Scientist: What is the target, and where is the site?

Colleague: It is the Activator of HSP90 ATPase from Chryseobacterium, possibly just one domain. The site is mainly a loop and the helix following it.

Scientist: Here is the target sequence: METIQLEITILKPLETTWNAYTDTEEIKKWFRPTDDWECSKAEHDFRVDGHFLYQIEHKDDYTREFEGIFTEIEPQRKISLRLTDGREAVTTMRQADPSTTVINTEFQPDPRNMRSMEYDTWYGLLYHLQKYLEEN

And here is the starting binder: DEELAELLDEALIELSERANEIEDFILNSGNPELLEAYREYVRAYLKLKRSNPDDFEERLEEAIEAFDKLEAVVEKVRGQ

The two are predicted to dock like this:
Amino acid sequence: METIQLEITILKPLETTWNAYTDTEEIKKWFRPTDDWECSKAEHDFRVDGHFLYQIEHKDDYTREFEGIFTEIEPQRKISLRLTDGREAVTTMRQADPSTTVINTEFQPDPRNMRSMEYDTWYGLLYHLQKYLEEN
Amino acid sequence: DEELAELLDEALIELSERANEIEDFILNSGNPELLEAYREYVRAYLKLKRSNPDDFEERLEEAIEAFDKLEAVVEKVRGQ
């Protein structure tokens, strides 16, 4: 299966970025692909083989869930996961300098969606993490 | 119903595979007519994804029609 790779640069230190990415109380504040969505639930057991569930709700009352298990965790460096439908994603972080983090995500797109829509969804999540961290 | 879910998944996969083949041309063109046809297709596609048993056939027909119109605009622009 073909993968999609995306990257974003966040003007915050690695530890700060990692904490916002992995703390469920912070995830609820940024986890949305567009501003038309809001994260209503973020729950996980943050360990290898641990389950996660992030639920977002659209202004028009649609609900979408991102659910699966973590398959690898390297603190402040890497998270691998498998979604409930078997698709996999890997996110890595590196410190470009003391106040800058680069995030790279490589994921298997849902074949029911156009590739551009899959890219926009996953990039939108990282964009909102960037906005959350840089505007707060 | 399980059979409807399978039909919907098959339809979404087929449309997405066809759209992926022309998407780079569409998004890189800058052509307003082409972008409008693309947005109309995306709208119909999203409605299809959210269909129920009572409106599935109608929404599928609308998505196919929107895609056919999009392809026609692509051919028109390529022929210029």
């Amino acid at each position: 299966m073909e993968t999609i790779q995306l990257e974003i640069t966040i003007l915050k230190p690695l530890e700060t970025t990692w904490n916002a990415y992995t703390d469920t109380e912070e995830i609820k504040k940024w986890f949305r692909p567009t501003d038309d969505w809001e994260c209503s639930k973020a729950e996980h057991d943050f360990r290898v083989d641990g389950h996660f569930l992030y639920q977002i709700e659209h202004k028009d009352d649609y609900t979408r869930e991102f659910e699966g298990i973590f398959t690898e965790i390297e603190p402040q460096r890497k998270i691998s996961l498998r979604l409930t439908d078997g698709r996999e994603a890997v996110t890595t972080m590196r410190q470009a300098d003391p106040s800058t983090t680069v995030i790279n995500t490589e994921f298997q797109p849902d074949p029911r969606n156009m590739r551009s829509m899959e890219y926009d969804t996953w990039y939108g999540l990282l964009y909102h993490l960037q906005k959350y961290l840089e505007e707060n | 119903d399980e059979e409807l879910a399978e039909l919907l998944d098959e339809a979404l996969i087929e449309l997405s595979e066809r759209a992926n083949e022309i998407e780079d041309f569409i998004l890189n063109s800058g052509n307003p007519e082409l972008l409008e046809a693309y947005r109309e297709y995306v709208r119909a596609y999203l409605k299809l994804k959210r269909s129920n048993p009572d409106d599935f056939e109608e929404r599928l027909e609308e998505a196919i029609e929107a895609f056919d119109k999009l392809e026609a605009v692509v051919e028109k622009v390529r022929g210029q």

How do they meet?

Colleague: Two binder helices face the target's loop from Pro111 to Met114, its helical stretch from Arg115 to Met117, and Tyr62 on a strand. Residues we mention from 62 upward are the target's, and lower numbers are the binder's. All structures and binding changes come from a prediction model's assessment of each variant's interface, with nothing measured.

Scientist: Each round builds on the best design so far, the baseline. What does S16T+L46V do?

Colleague: The modelled interaction gets weaker. On the first helix, Thr16 keeps serine's hydrogen bond to the Arg112 backbone but packs against Arg112 instead of Met114. On the second, the shorter Val46 loses Met117. Either could matter.

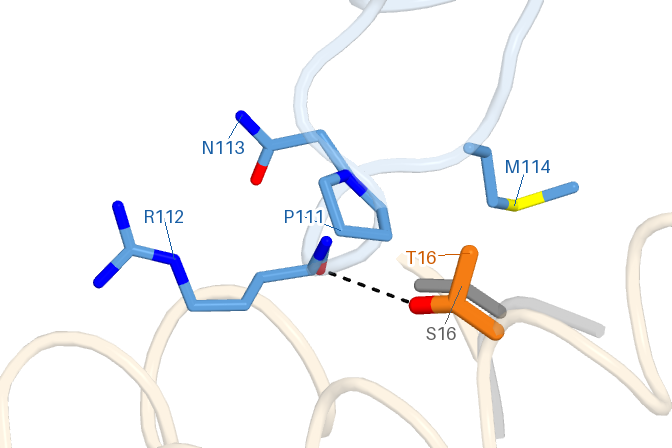
S16T is shown near Arg112, Asn113 and Met114, with the old side chain gray, the new one orange and target residues blue. Dashes in these pictures mark polar contacts in a single prediction; the text follows the consensus of the predictions, so the two can differ.

Scientist: And N20A+K49R?

Colleague: Predicted affinity is far lower, and the model finds no reliable binding arrangement. Asn20 had hydrogen-bonded to the Arg115 backbone, which alanine's side chain cannot do, and Lys49 to Asn113.

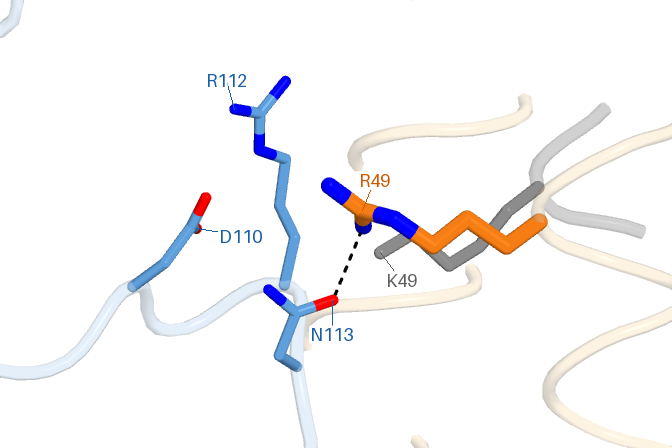
K49R is shown with Asp110, Arg112 and Asn113.

Scientist: What about A19N+L27Y?

Colleague: It is inferior by the score. Asn19 still meets Met114, but Ser16 loses its packing there and on Asn113, perhaps because the larger, polar neighbour shifts the fit. Leu27 only grazed Ser116, and Tyr27 makes no lasting contact.

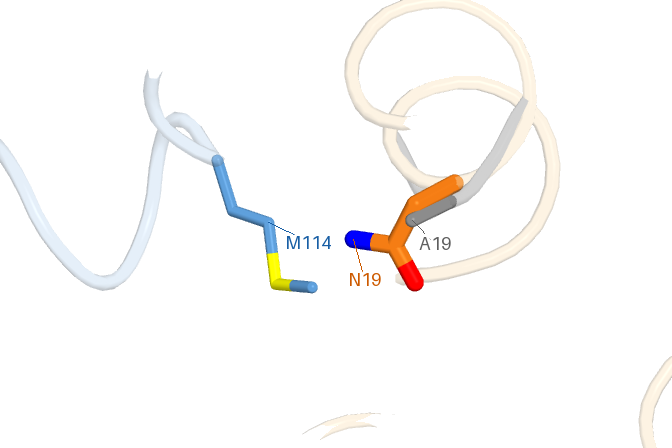
A19N is shown beside Met114.

Scientist: How does N20D+Y45V fare?

Colleague: Predicted affinity is about level, so the baseline stays. Asp20, shaped like asparagine, keeps the Arg115 backbone bond and adds packing on Met114. Val45 gives up tyrosine's hydrogen bonds to Arg112 and Asn113 and its contact with Met117. Those may be dispensable, or Asp20 may compensate.

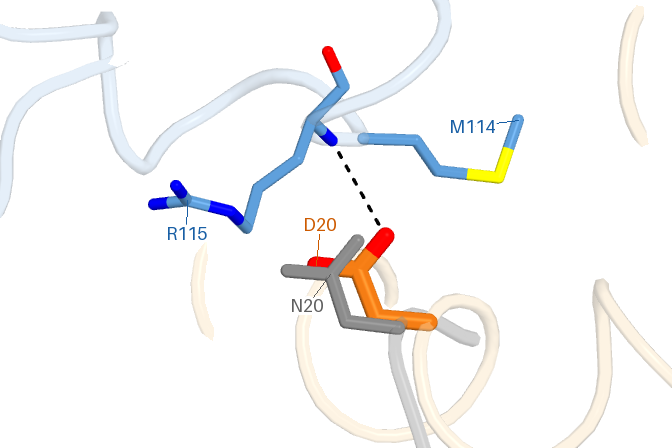
N20D is shown with Met114 and Arg115.

Scientist: What happens with S16T+E23A?

Colleague: The modelled interaction gets much weaker, with no dependable placement. Alanine cannot replace Glu23's hydrogen bonds to the Ser116 side chain and backbone. That loss may matter, since Thr16 did less harm with its earlier partner.

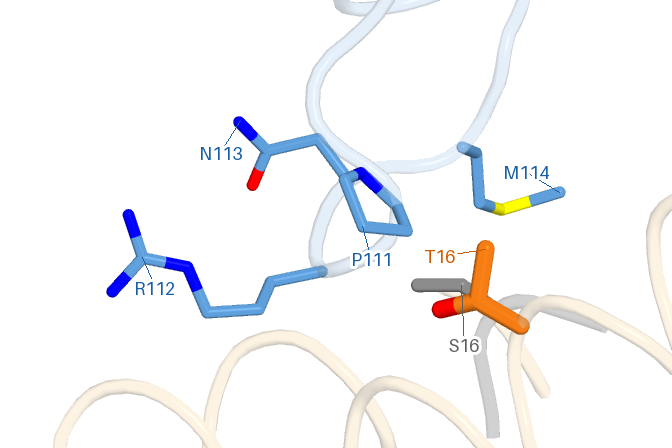
S16T is shown against the loop from Pro111 to Met114.

Scientist: And N20R+E23G?

Colleague: By the score it is far inferior, and its position on the target is uncertain. Both polar links to Arg115 and Ser116 are altered at once, and glycine also tends to destabilize helices.

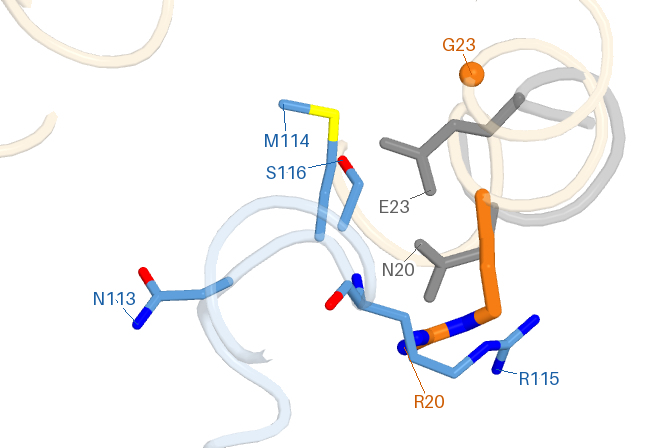
N20R+E23G is overlaid on the earlier design's pose near Arg115 and Ser116.

Scientist: What comes of Y38L+K49R?

Colleague: The modelled interaction is essentially unchanged, and neither substitution is kept. Leu38 drops tyrosine's hydrogen bond to Ser116. Arg49 keeps the Asn113 bond and gains a salt bridge to Asp110, but sits near positive Arg112, so the effects may cancel. Its tolerance here points to N20A as the likelier problem earlier.

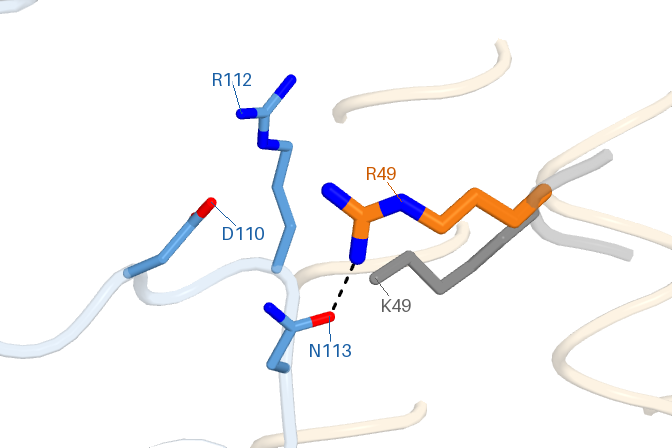
K49R is shown near Asp110, Arg112 and Asn113.

Scientist: How about I13R+L46V?

Colleague: Predicted affinity is much lower. Ile13 packed against Pro111 and Arg112, whereas Arg13 loses the proline and brings like charges together. Ser16's backbone partner switches from Arg112 to Pro111, and Val46 hardly reaches Met117.

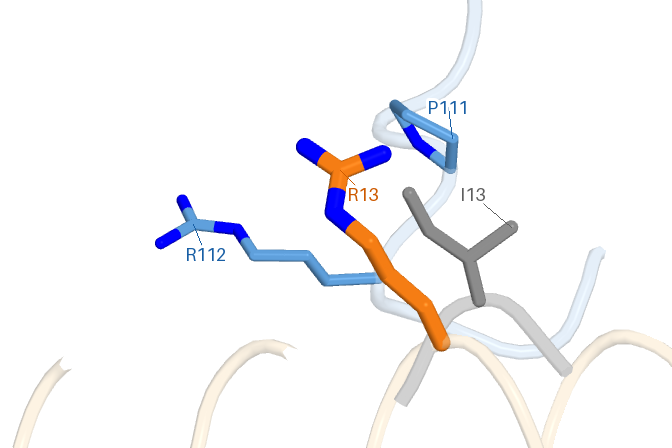
I13R is shown with Pro111 and Arg112.

Scientist: And L12W+S16N?

Colleague: The modelled interaction is far weaker, and no convincing complex emerges. Leu12 and Ser16 both lay against the loop, so larger side chains plausibly crowd it.

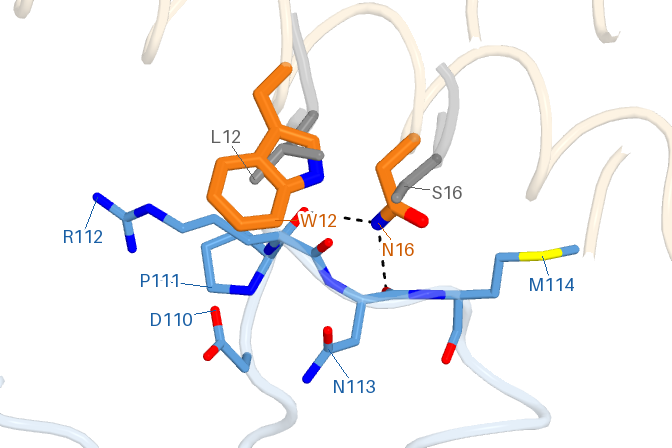
L12W+S16N is shown by the loop from Asp110 to Met114.

Scientist: What does Y45F+K49Q give?

Colleague: Predicted affinity is higher, making this the new baseline. Without the hydroxyl, Phe45 loses the bonds to Arg112 and Asn113, but it packs against Met114 as well as Met117. Neutral Gln49 keeps the Asn113 bond. A nonpolar ring suits methionines, and removing positive charge near Arg112 may help, but the two effects cannot be separated.

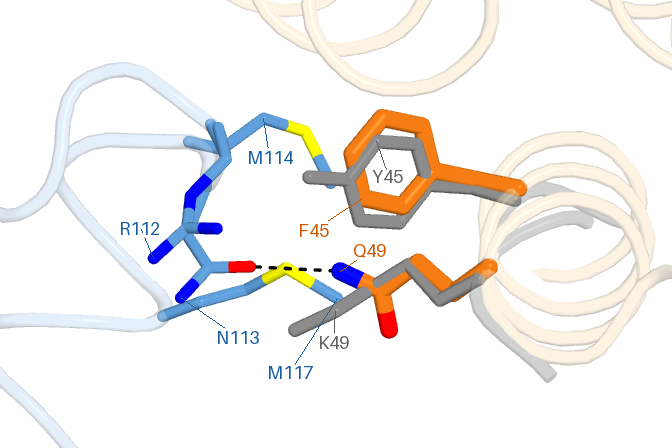
Y45F+K49Q is shown with Arg112, Asn113, Met114 and Met117.

Scientist: From there, what about D9E+F45L?

Colleague: It is far inferior by the score. Glu9 keeps the negative charge yet loses aspartate's salt bridge to Arg112, suggesting that length matters. Leu45 touches Met114 but no longer Met117.

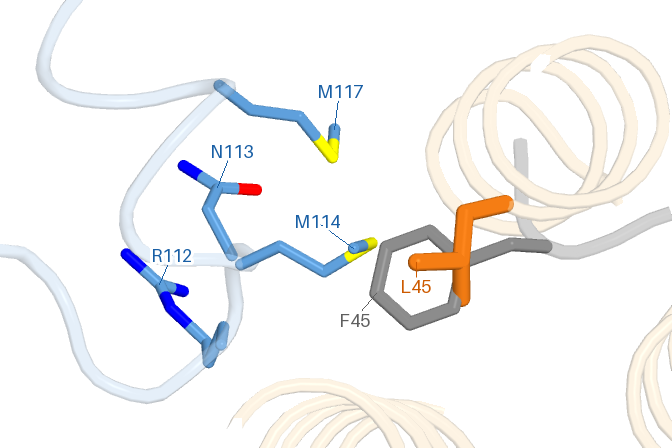
F45L is shown near Met114 and Met117.

Scientist: And S16A+N28T?

Colleague: The modelled interaction gets stronger, and both substitutions join the baseline. Ala16 gives up serine's hydrogen bonds to the Arg112 and Met114 backbone while still packing on Asn113 and Met114. Its small size and preference for helices may suit this spot. Position 28 has no lasting target contact before or after, though an indirect contribution is possible.

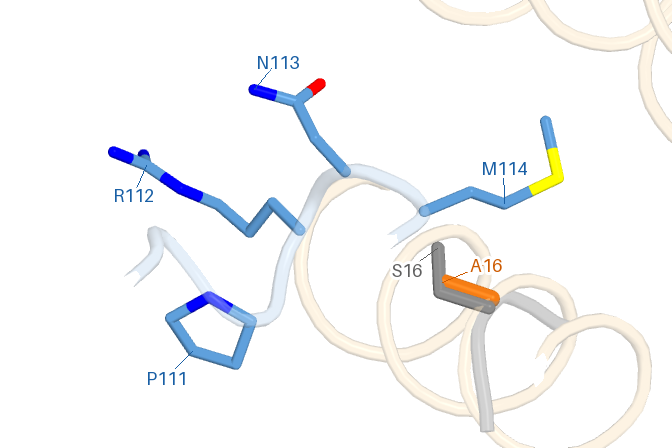
S16A is shown with Arg112, Asn113 and Met114.

Scientist: What happens with L12M+F45Y?

Colleague: Predicted affinity is far lower. Met12 packs on Arg112 as leucine did. Tyr45 regains its hydrogen bonds, but it and Ala16 lose Met114, and Leu46 loses Met117. Methionine packing seems worth more than those bonds, although Met12 may share the cost.

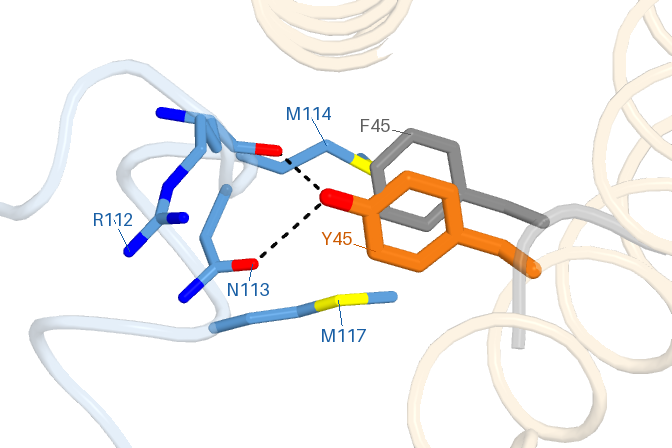
F45Y is shown with Arg112, Asn113, Met114 and Met117.

Scientist: How does A16Y+N20I do?

Colleague: The modelled interaction becomes much weaker, with no trustworthy arrangement. Tyrosine probably overfills the space by Asn113 and Met114, and isoleucine's side chain cannot hydrogen-bond to the Arg115 backbone.

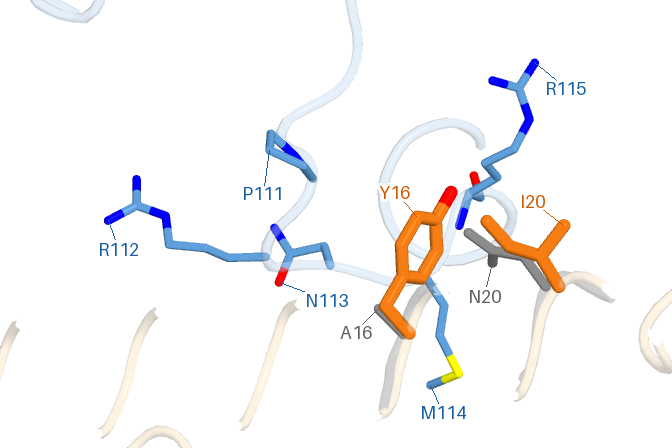
A16Y+N20I is overlaid on the earlier design's pose near Asn113, Met114 and Arg115.

Scientist: And L12R+R50S?

Colleague: By the score it is greatly inferior. Arg12 gains a hydrogen bond to Asn113 but places positive charge beside Arg112. Ser50 loses arginine's packing on Tyr62. Lys47 takes over that contact and Ser51 bonds to Thr63, yet Ala16 and Phe45 both lose Met114.

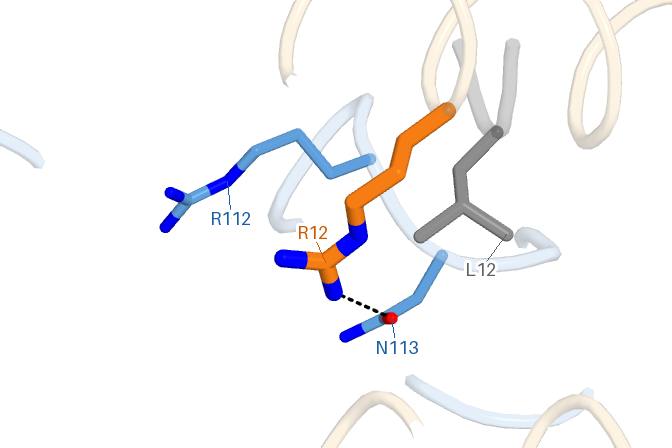
L12R is shown with Arg112 and Asn113.

Scientist: What about L12F+F45W?

Colleague: Predicted affinity is again much lower. Phe12 still packs on Arg112, but Trp45 keeps only Met117, losing Asn113 and Met114. Ala16, Asn20 and Leu46 also lose packing, as if the larger rings wedge the surfaces apart.

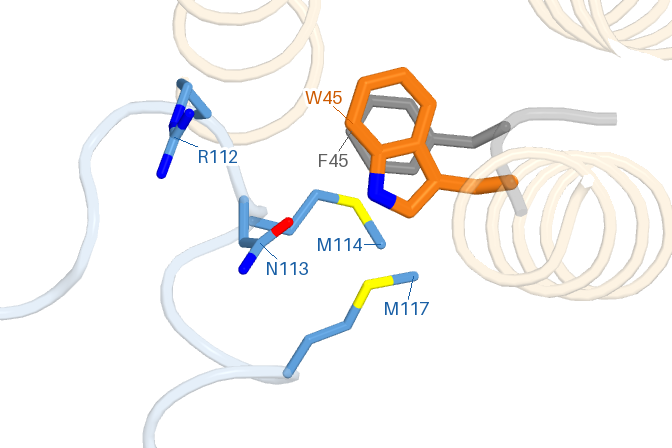
F45W is shown near Asn113, Met114 and Met117.

Scientist: And I13S+L46H?

Colleague: The modelled interaction gets far weaker. Little Ser13 only brushes Pro111 and Arg112, which isoleucine packed against. His46 still meets Met117, though it is a more polar partner than leucine.

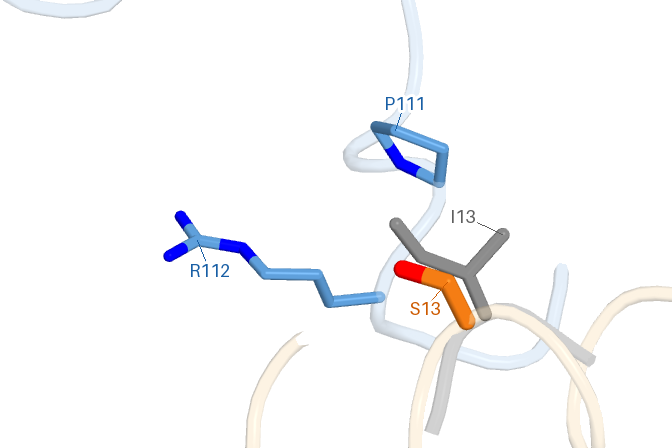
I13S is shown with Pro111 and Arg112.

Scientist: What does D9R+E23F do?

Colleague: It is far inferior by the score. Arg9 still touches Arg112, but the charge reversal removes the salt bridge. Phe23 rests against Ser116 without glutamate's hydrogen bond.

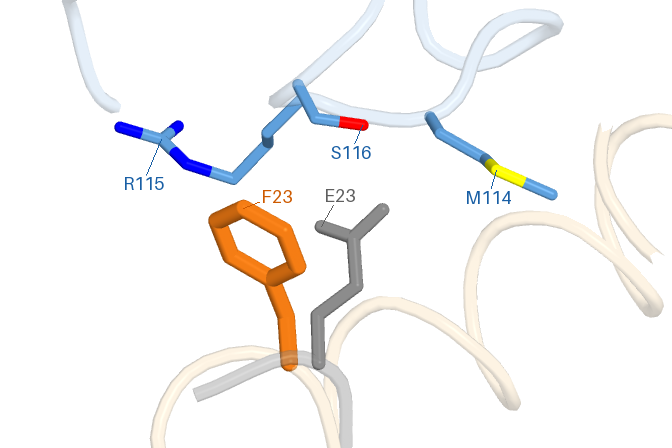
E23F is shown near Met114, Arg115 and Ser116.

Scientist: Which design comes out best overall?

Colleague: The one carrying S16A+N28T+Y45F+K49Q. Its predicted affinity is far higher than the starting binder's, and its interface is modelled with confidence.

Its sequence is: DEELAELLDEALIELAERANEIEDFILTSGNPELLEAYREYVRAFLKLQRSNPDDFEERLEEAIEAFDKLEAVVEKVRGQ

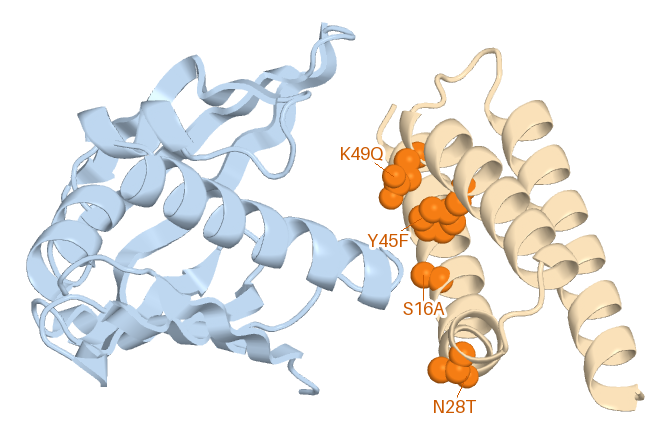
The whole final complex shows the target in pale blue and the binder in pale orange, with side chains that differ from the start as orange spheres.

Scientist: So what does this target want from a binder?

Colleague: The predictions favor closely fitted nonpolar packing with a few polar anchors. Around Met114 and Met117, that means small side chains at 16 and 19, Phe45 and Leu46, with Tyr41 alongside. By Pro111 and Arg112, they favor Leu12 and Ile13, plus Asp9 for the salt bridge.

The anchors are asparagine or perhaps aspartate at 20 for the Arg115 backbone, Glu23 for Ser116, and Gln49 for Asn113. Tyr38 also bonds to Ser116 but looks more replaceable, and Arg50 rests on Tyr62.

The predictions argue against positive charge at 9, 12 or 13, extra bulk at 12, 16 or 45, and removing the hydrogen-bonding groups at 20 or 23. Since the substitutions come in pairs, each single-position preference remains an inference.